A nanobody against UPF0102 protein HYW15_00700

The surface that this nanobody covers on UPF0102 protein HYW15_00700, from the Parcubacteria group, consists of one face of a helix and the edge of a neighbouring strand. All structures and outcomes here are computed rather than measured, with each effect judged by comparing modelled interfaces.

Target sequence: MKTQKQVVGNIGEDLASMFLMKHGFKVIERNYRKKWGEIDIVAEKEGVLHFVEVKAISNPNFRPEDAMRAWKKQRLSRAIRTYLLDHKIPDETDFRIDIAAVFLDFLHKKARIRMLENVNL

Starting nanobody: QLQLVESGGGLVQPGGSLRLSCEASGFSISGLYFYWYRQAPGKQRELVAFINSGDGTLYADSVKGRFTISRDNAKNTVYLQMNSLRPEDTAIYYCVTIRELPDGSTFYWGKGTPVTVSS

Co-folded model of the target and the binder:
């Protein structure tokens, strides 16, 4: 029996998934969670895995680069290693880490997304 | 200026059908991708259907074989035909599009149209 609190989806993650689909990605999994870290979106394009961190932002001056503070990098790195082990993916497999900054404007029913691609941890 | 208005929702019995419309104003839908998604109160938003700039489509497993997304560029409208409706299809349905801009991509969505499936 699964007794889990229903996770209310982050609209930013929904929009990031839609963006990825438009750009030819296959979204494999969302909200991969462990006690030591989490991955917001796991996607694939042309055989390359992408681990995508989603940041929902209300401040238009926020820089997407600031979303990857050192403590988050360590937690994300741990979650990625776990994901690779769980799915029996070789350690040398090429993958990329992307940040999807989603600037939400609920009043005007719009949002802007900016991708910071292939960031280093 | 892009505005999306969903319509066609309502109350329907299980096994019934509804056709949702998403009319765009301010821009042509030609060349744009469209998404239908839904959200019941207190639940995760769920992507229901997707149509690319042509006739390419994709559906959530929960609606495959029952729902059909389509577009009519001349009427500047996207549709969601919903057949064999079930109580779990009860939700507010939103139409979403995305435009590419120099400083990033911009999503637009409408106010939603409520669908209630109940006996």
């Amino acid at each position: 029996m699964k007794t889990q609190k229903q996770v209310v989806g982050n609209i930013g993650e929904d929009l990031a998934s839609m963006f990825l689909m438009k750009h030819g990605f296959k979204v494999i999994e969302r909200n991969y969670r462990k006690k030591w870290g989490e991955i917001d979106i796991v996607a694939e394009k042309e055989g390359v895995l992408h681990f995508v961190e989603v940041k929902a932002i209300s401040n238009p001056n926020f820089r997407p680069e600031d979303a990857m503070r050192a403590w988050k990098k360590q937690r994300l790195s741990r979650a990625i290693r776990t994901y690779l082990l769980d799915h029996k993916i070789p350690d040398e497999t090429d993958f990329r880490i992307d940040i999807a900054a989603v600037f939400l404007d609920f009043l005007h029913k719009k949002a802007r997304i900016r991708m910071l691609e292939n960031v280093n941890l | 200026q892009l505005q999306l208005v969903e319509s066609g929702g309502g109350l329907v019995q299980p096994g019934g059908s509804l056709r949702l419309s998403c009319e765009a104003s301010g821009f042509s839908i030609s060349g744009l991708y469209f998404y239908w998604y839904r959200q019941a109160p207190g639940k995760q938003r769920e992507l229901v259907a997707f149509i690319n700039s042509g006739d390419g489509t994709l559906y959530a497993d929960s609606v495959k074989g029952r729902f059909t997304i389509s577009r009519d560029n001349a009427k500047n409208t996207v549709y969601l035909q919903m057949n064999s409706l079930r109580p779990e299809d009860t939700a507010i349905y939103y139409c979403v599009t995305i435009r590419e801009l120099p400083d990033g991509s911009t999503f637009y969505w409408g106010k939603g149209t409520p669908v209630t499936v109940s006996s």

Numbering runs sequentially along each chain, without an antibody scheme. The target helix presents hydrophobic I11, L15, M18, F19 and M21, followed by K22 and H23, and the strand runs from K109 to R114. The nanobody meets the helix with its framework and all three binding loops, CDR1 to CDR3, while its S105, F107 and W109 form backbone hydrogen bonds with the strand. Each variant is made from, and compared with, the best design so far, called the template.

The first variant combines Y33R in CDR1 with S105Y in CDR3 and gives a large predicted loss of binding. In the template, Y33 lies against target K22, and S105 against target F19. A tyrosine may crowd the space that serine occupies, but the variant has no reliable modelled position on the target, so its new contacts are unknown.

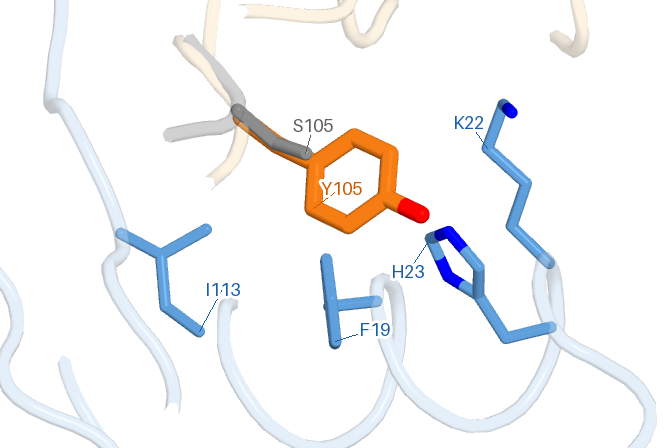
S105Y overlaid on the template's pose, with the old side chain gray, the new one orange and target F19, K22, H23 and I113 blue. Here and below, any dashes link polar atoms that lie close in one sampled model; the text counts only contacts that most of the models share.

Y33A, I98P and T106I together are predicted to diminish binding sharply. In CDR3, I98 rests on target F19 and K22, whereas T106 only grazes the strand. No dependable complex emerges. Proline shortens the side chain and restricts the backbone, which makes I98P a plausible cause, though it is not tested alone.

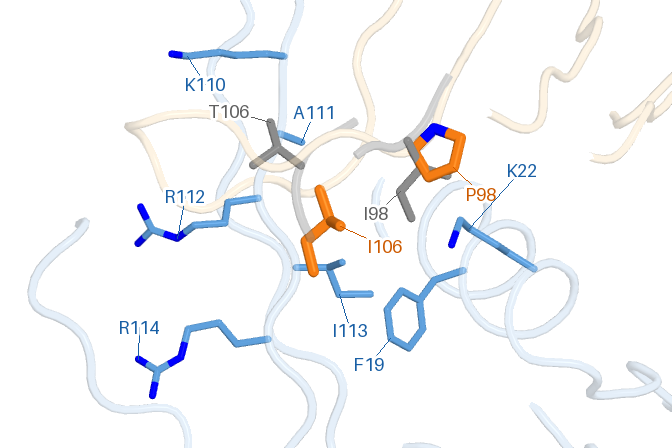
T106I and I98P overlaid on the template's pose, near target F19, K22 and K110 to R114.

With Y35E and G104W, the result is a large predicted loss. Binder Y35, in CDR1, covers target M18 and hydrogen bonds to its backbone, while G104 skims target I113 and R114. The variant's placement is uncertain, but glutamate would put a charge against methionine, and tryptophan would take away glycine's flexibility.

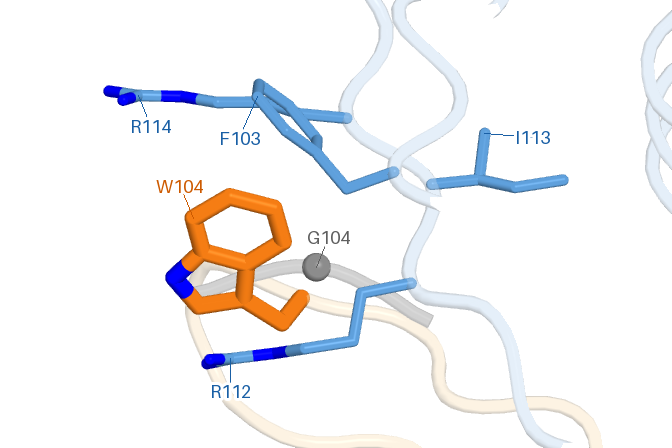
G104W beside target R112, I113 and R114.

The next variant carries Y33Q, E100H and S105F, and predicted binding falls steeply. Binder E100 forms a salt bridge with target K22 and a hydrogen bond with H23. Histidine lacks the negative charge for that bridge, and phenylalanine again puts a ring at position 105. Either could explain why the model cannot settle on a complex.

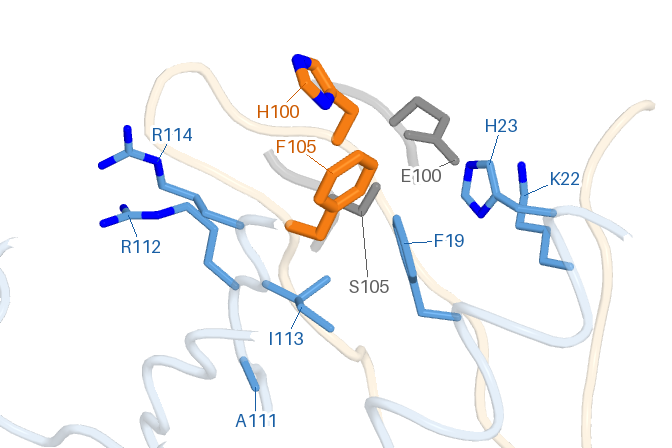
S105F and E100H overlaid on the template's pose, near target F19, K22, H23 and I113.

Pairing I98W with Y108W also brings a large predicted loss. These CDR3 positions face different parts of the site, I98 the helix and Y108 target K110 on the strand. One or both may lack room for tryptophan, although the structure is too uncertain to show a clash.

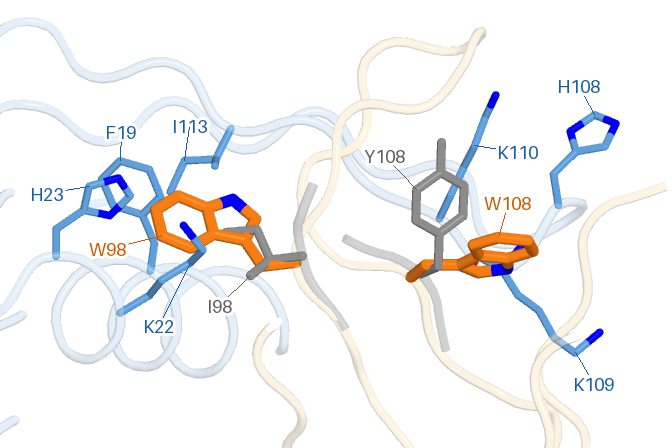
I98W and Y108W overlaid on the template's pose, near target F19, K22 and K110.

Y35E, I98W and F107Y are predicted to diminish binding greatly, leaving no trustworthy arrangement of the two proteins. The template's F107 sits among target L15, M18, F19 and I113, where helix meets strand. A hydroxyl could be costly in such oily surroundings, but both accompanying mutations have already appeared in heavy losses.

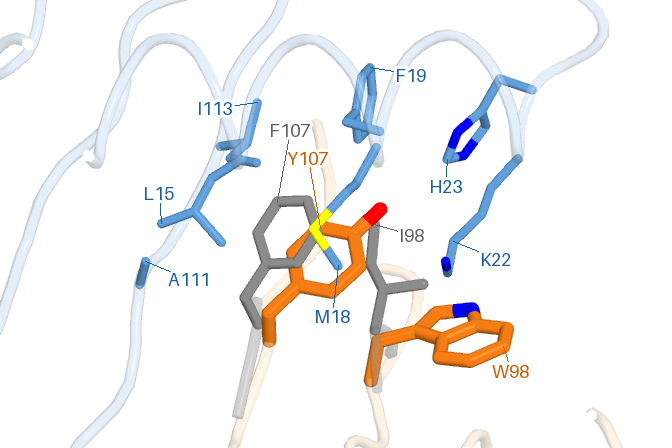
F107Y and I98W with target L15, M18, F19, K22 and I113.

For Y33F with Y108M, the predicted loss is again large. The tyrosines being replaced lie against target K22 and K110, respectively. One mutation removes only a hydroxyl and the other exchanges a ring for a flexible chain. Without a reliable complex, the contacts do not explain the size of the effect.

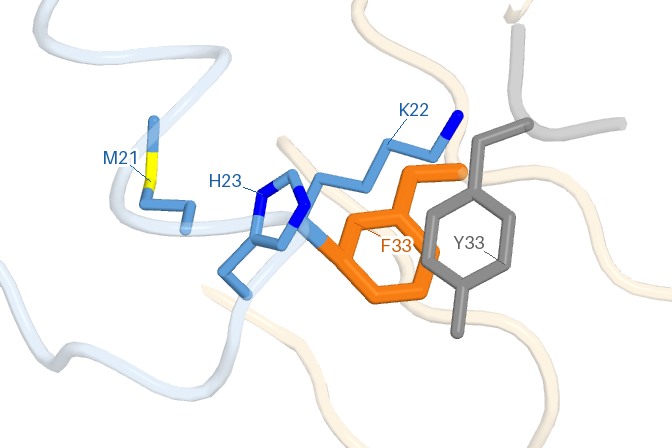
Y33F beside target M21, K22 and H23.

Combining Y35W and S105F leads to a severe predicted loss, with the nanobody's position unresolved. Tryptophan may be unable to reproduce tyrosine's hydrogen bond to the backbone of target M18, and phenylalanine may disturb the pairing with target I113. The starting nanobody is still the template.

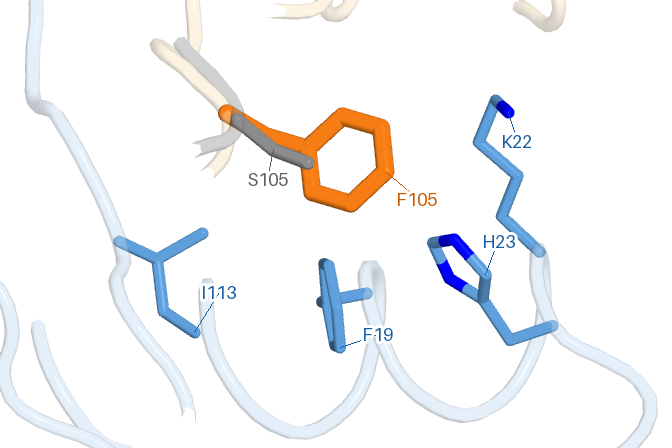
S105F overlaid on the template's pose, near target F19, K22, H23 and I113.

Y33A together with V96W yields a predicted gain. In CDR3, V96 touches only target M18, whereas tryptophan extends along the helix to I11 and L15 as well. Binder A33 still meets target K22, so that contact needs no ring. Wider hydrophobic coverage or reduced bulk at position 33 could account for the gain. Both mutations enter the template.

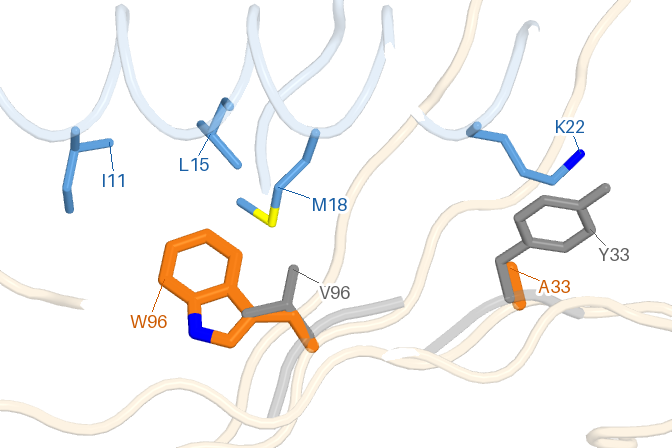
V96W and Y33A with target I11, L15, M18 and K22.

E100D and T106N are predicted to boost binding further. In this template, E100 hydrogen bonds to target H23 but no longer forms the salt bridge with K22. The shorter aspartate does both, suggesting that it positions its charge better. Binder N106 gives up threonine's contact with target K110, while F50, I98 and F107 pick up packing against target K22, F19 and A111, respectively. Both mutations are carried forward.

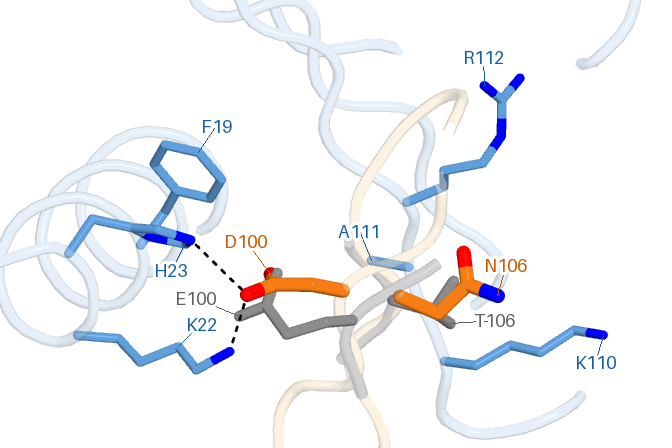
E100D and T106N with target K22, H23, K110, A111 and R112.

W96V with G104P produces a large predicted loss and no credible complex. Valine would give up tryptophan's reach to target L15. Binder G104 makes little contact, but it directly precedes the segment that pairs with the target strand, and a rigid proline might distort that approach.

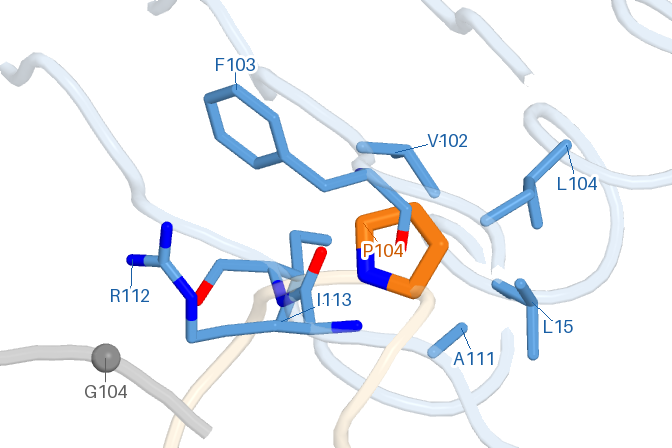
G104P overlaid on the template's pose, near target A111, R112 and I113.

When W96V comes with I98P and G104S, predicted binding again drops far below the template's. Binder W96 and I98 together cover target L15, M18, F19 and K22, so this variant trims CDR3's hydrophobic surface while constraining its backbone. It cannot be placed with confidence, and the separate effects remain unknown.

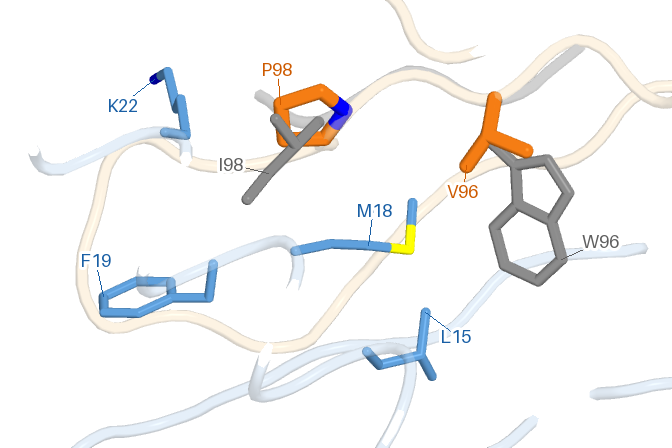
I98P and W96V overlaid on the template's pose, near target L15, M18, F19 and K22.

The combination of F50I, D103G and F107T is predicted to diminish binding. In CDR2, isoleucine loses phenylalanine's hold on target M21 and K22, and binder A33 also parts from K22. T107 keeps the backbone bond to target A111 and still touches I113, but no longer reaches the helix. New hydrogen bonds from the backbone of P102 and G103 to target R112, and a contact between W109 and target L15, apparently cannot make up for the missing rings.

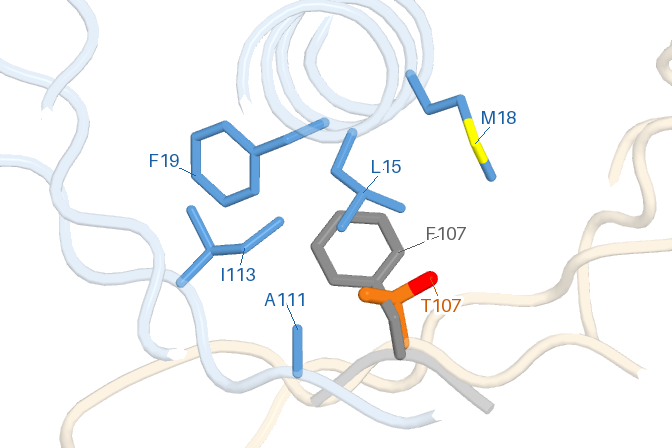
F107T with target L15, M18, F19, A111 and I113.

Y35R and Y108N give a large predicted loss. Arginine brings a charge to the position covering target M18, and asparagine offers less surface to the long side chain of target K110. Both explanations rest on the template's contacts, since the variant's are unresolved.

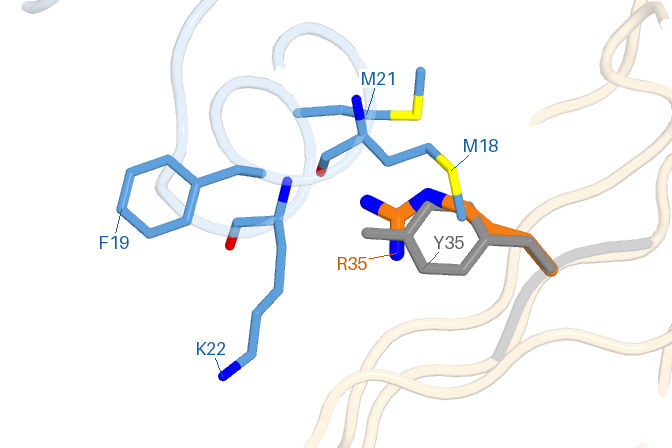
Y35R overlaid on the template's pose, near target M18, F19, M21 and K22.

A variant bearing F107W and Y108K is predicted to bind far more weakly, and its orientation on the target is uncertain. Tryptophan may be too large for the space that F107 fills between helix and strand. Lysine at binder position 108 would also face the like charge of target K110.

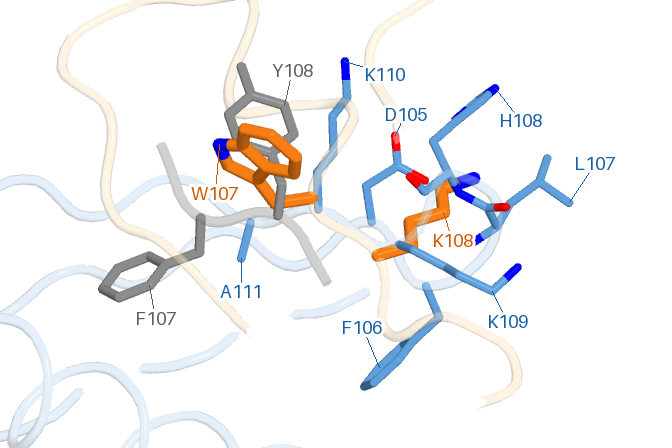
F107W and Y108K overlaid on the template's pose, near target F106, K109, K110 and A111.

W96L plus S105T results in a predicted loss. Leucine keeps contact with target M18 but not L15, while threonine preserves serine's contacts with target F19 and I113. Elsewhere, binder R45 leaves target I11 and I98 leaves F19, although D103 settles against R112. Thinner coverage of the helix is a likely cause.

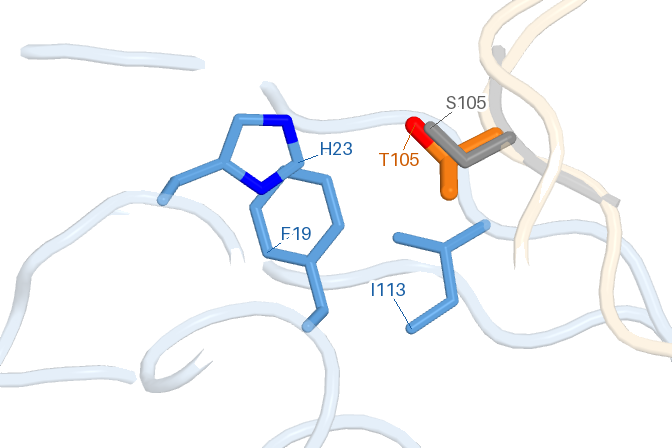
S105T with target F19, H23 and I113.

Y35L and G104A are predicted to diminish binding severely. Leucine still lies against target M18 but cannot hydrogen bond to its backbone. Binder A104 gains contact with target R112, and framework Y37 with target D14. The lost hydrogen bond, or the lost freedom of glycine, seems to outweigh this extra packing. The template remains the one carrying A33, W96, D100 and N106.

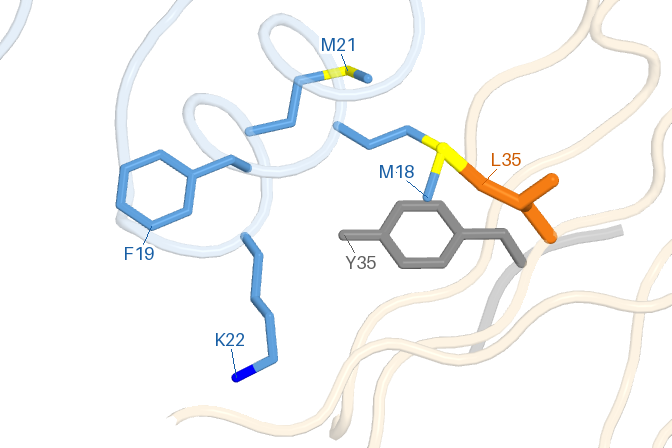
Y35L with target M18, F19, M21 and K22.

N52T, W96V and N106I together bring a predicted gain. Where N106 only brushes the strand, isoleucine lies against target K110 and R112, whose long side chains offer nonpolar surface despite their charged tips. Position 52 in CDR2 makes no lasting contact before or after. Valine keeps target M18 but gives up L15, while Y37 gains target D14 and F107 loses its packing against A111. Isoleucine's new contacts plausibly help, though no mutation is isolated. All three are kept.

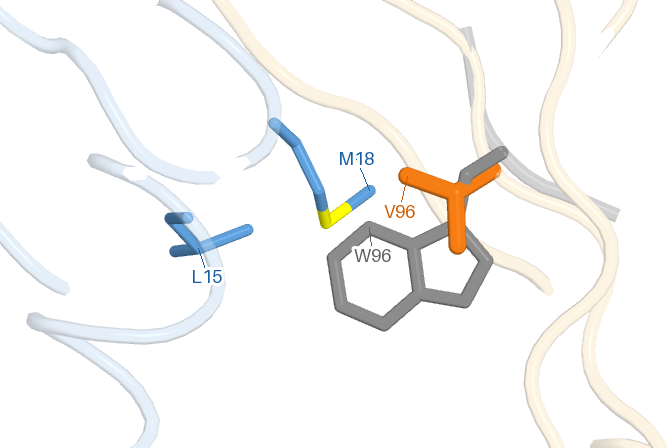
W96V with target L15 and M18.

This variant is the best of the series, with a large predicted gain over the starting nanobody, from which it differs by Y33A, N52T, E100D and T106I. Its A33, V96 and I106 each also occur in variants with large predicted losses, which shows why a mutation cannot be judged apart from its companions.

Final nanobody: QLQLVESGGGLVQPGGSLRLSCEASGFSISGLAFYWYRQAPGKQRELVAFITSGDGTLYADSVKGRFTISRDNAKNTVYLQMNSLRPEDTAIYYCVTIRDLPDGSIFYWGKGTPVTVSS

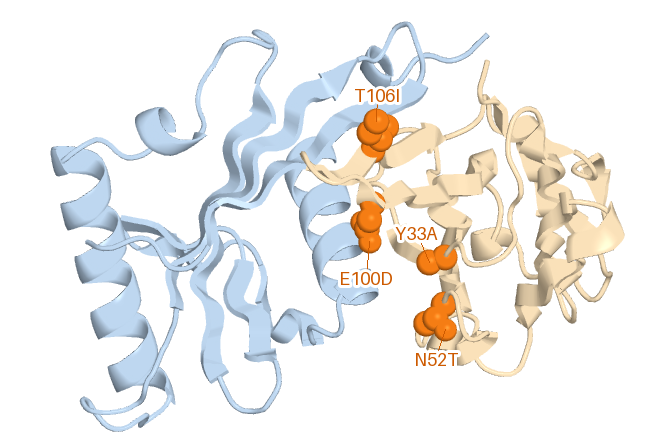
The whole final complex, with the target pale blue, the nanobody pale orange and the side chains that differ from the start as orange spheres.

The predictions favor a binder that covers the hydrophobic face of the helix while pairing its backbone with the strand through positions 105, 107 and 109. At the centre, they favor tyrosine at binder position 35, to cover target M18 and bond to its backbone, and phenylalanine at 107, to bridge helix and strand. Binder F50, I98 and a hydrophobic residue at 96 extend the coverage, with valine or tryptophan serving there depending on the other mutations. Around this core, the preferred combination has alanine at 33, aspartate at 100 facing target K22 and H23, and isoleucine at 106 and tyrosine at 108 against target K110.

The predictions argue against replacing binder Y35, G104, F107 or Y108, putting proline or tryptophan at 98, or placing an aromatic ring at 105. Because every variant changes several residues, these are patterns across combinations rather than rules established for single positions.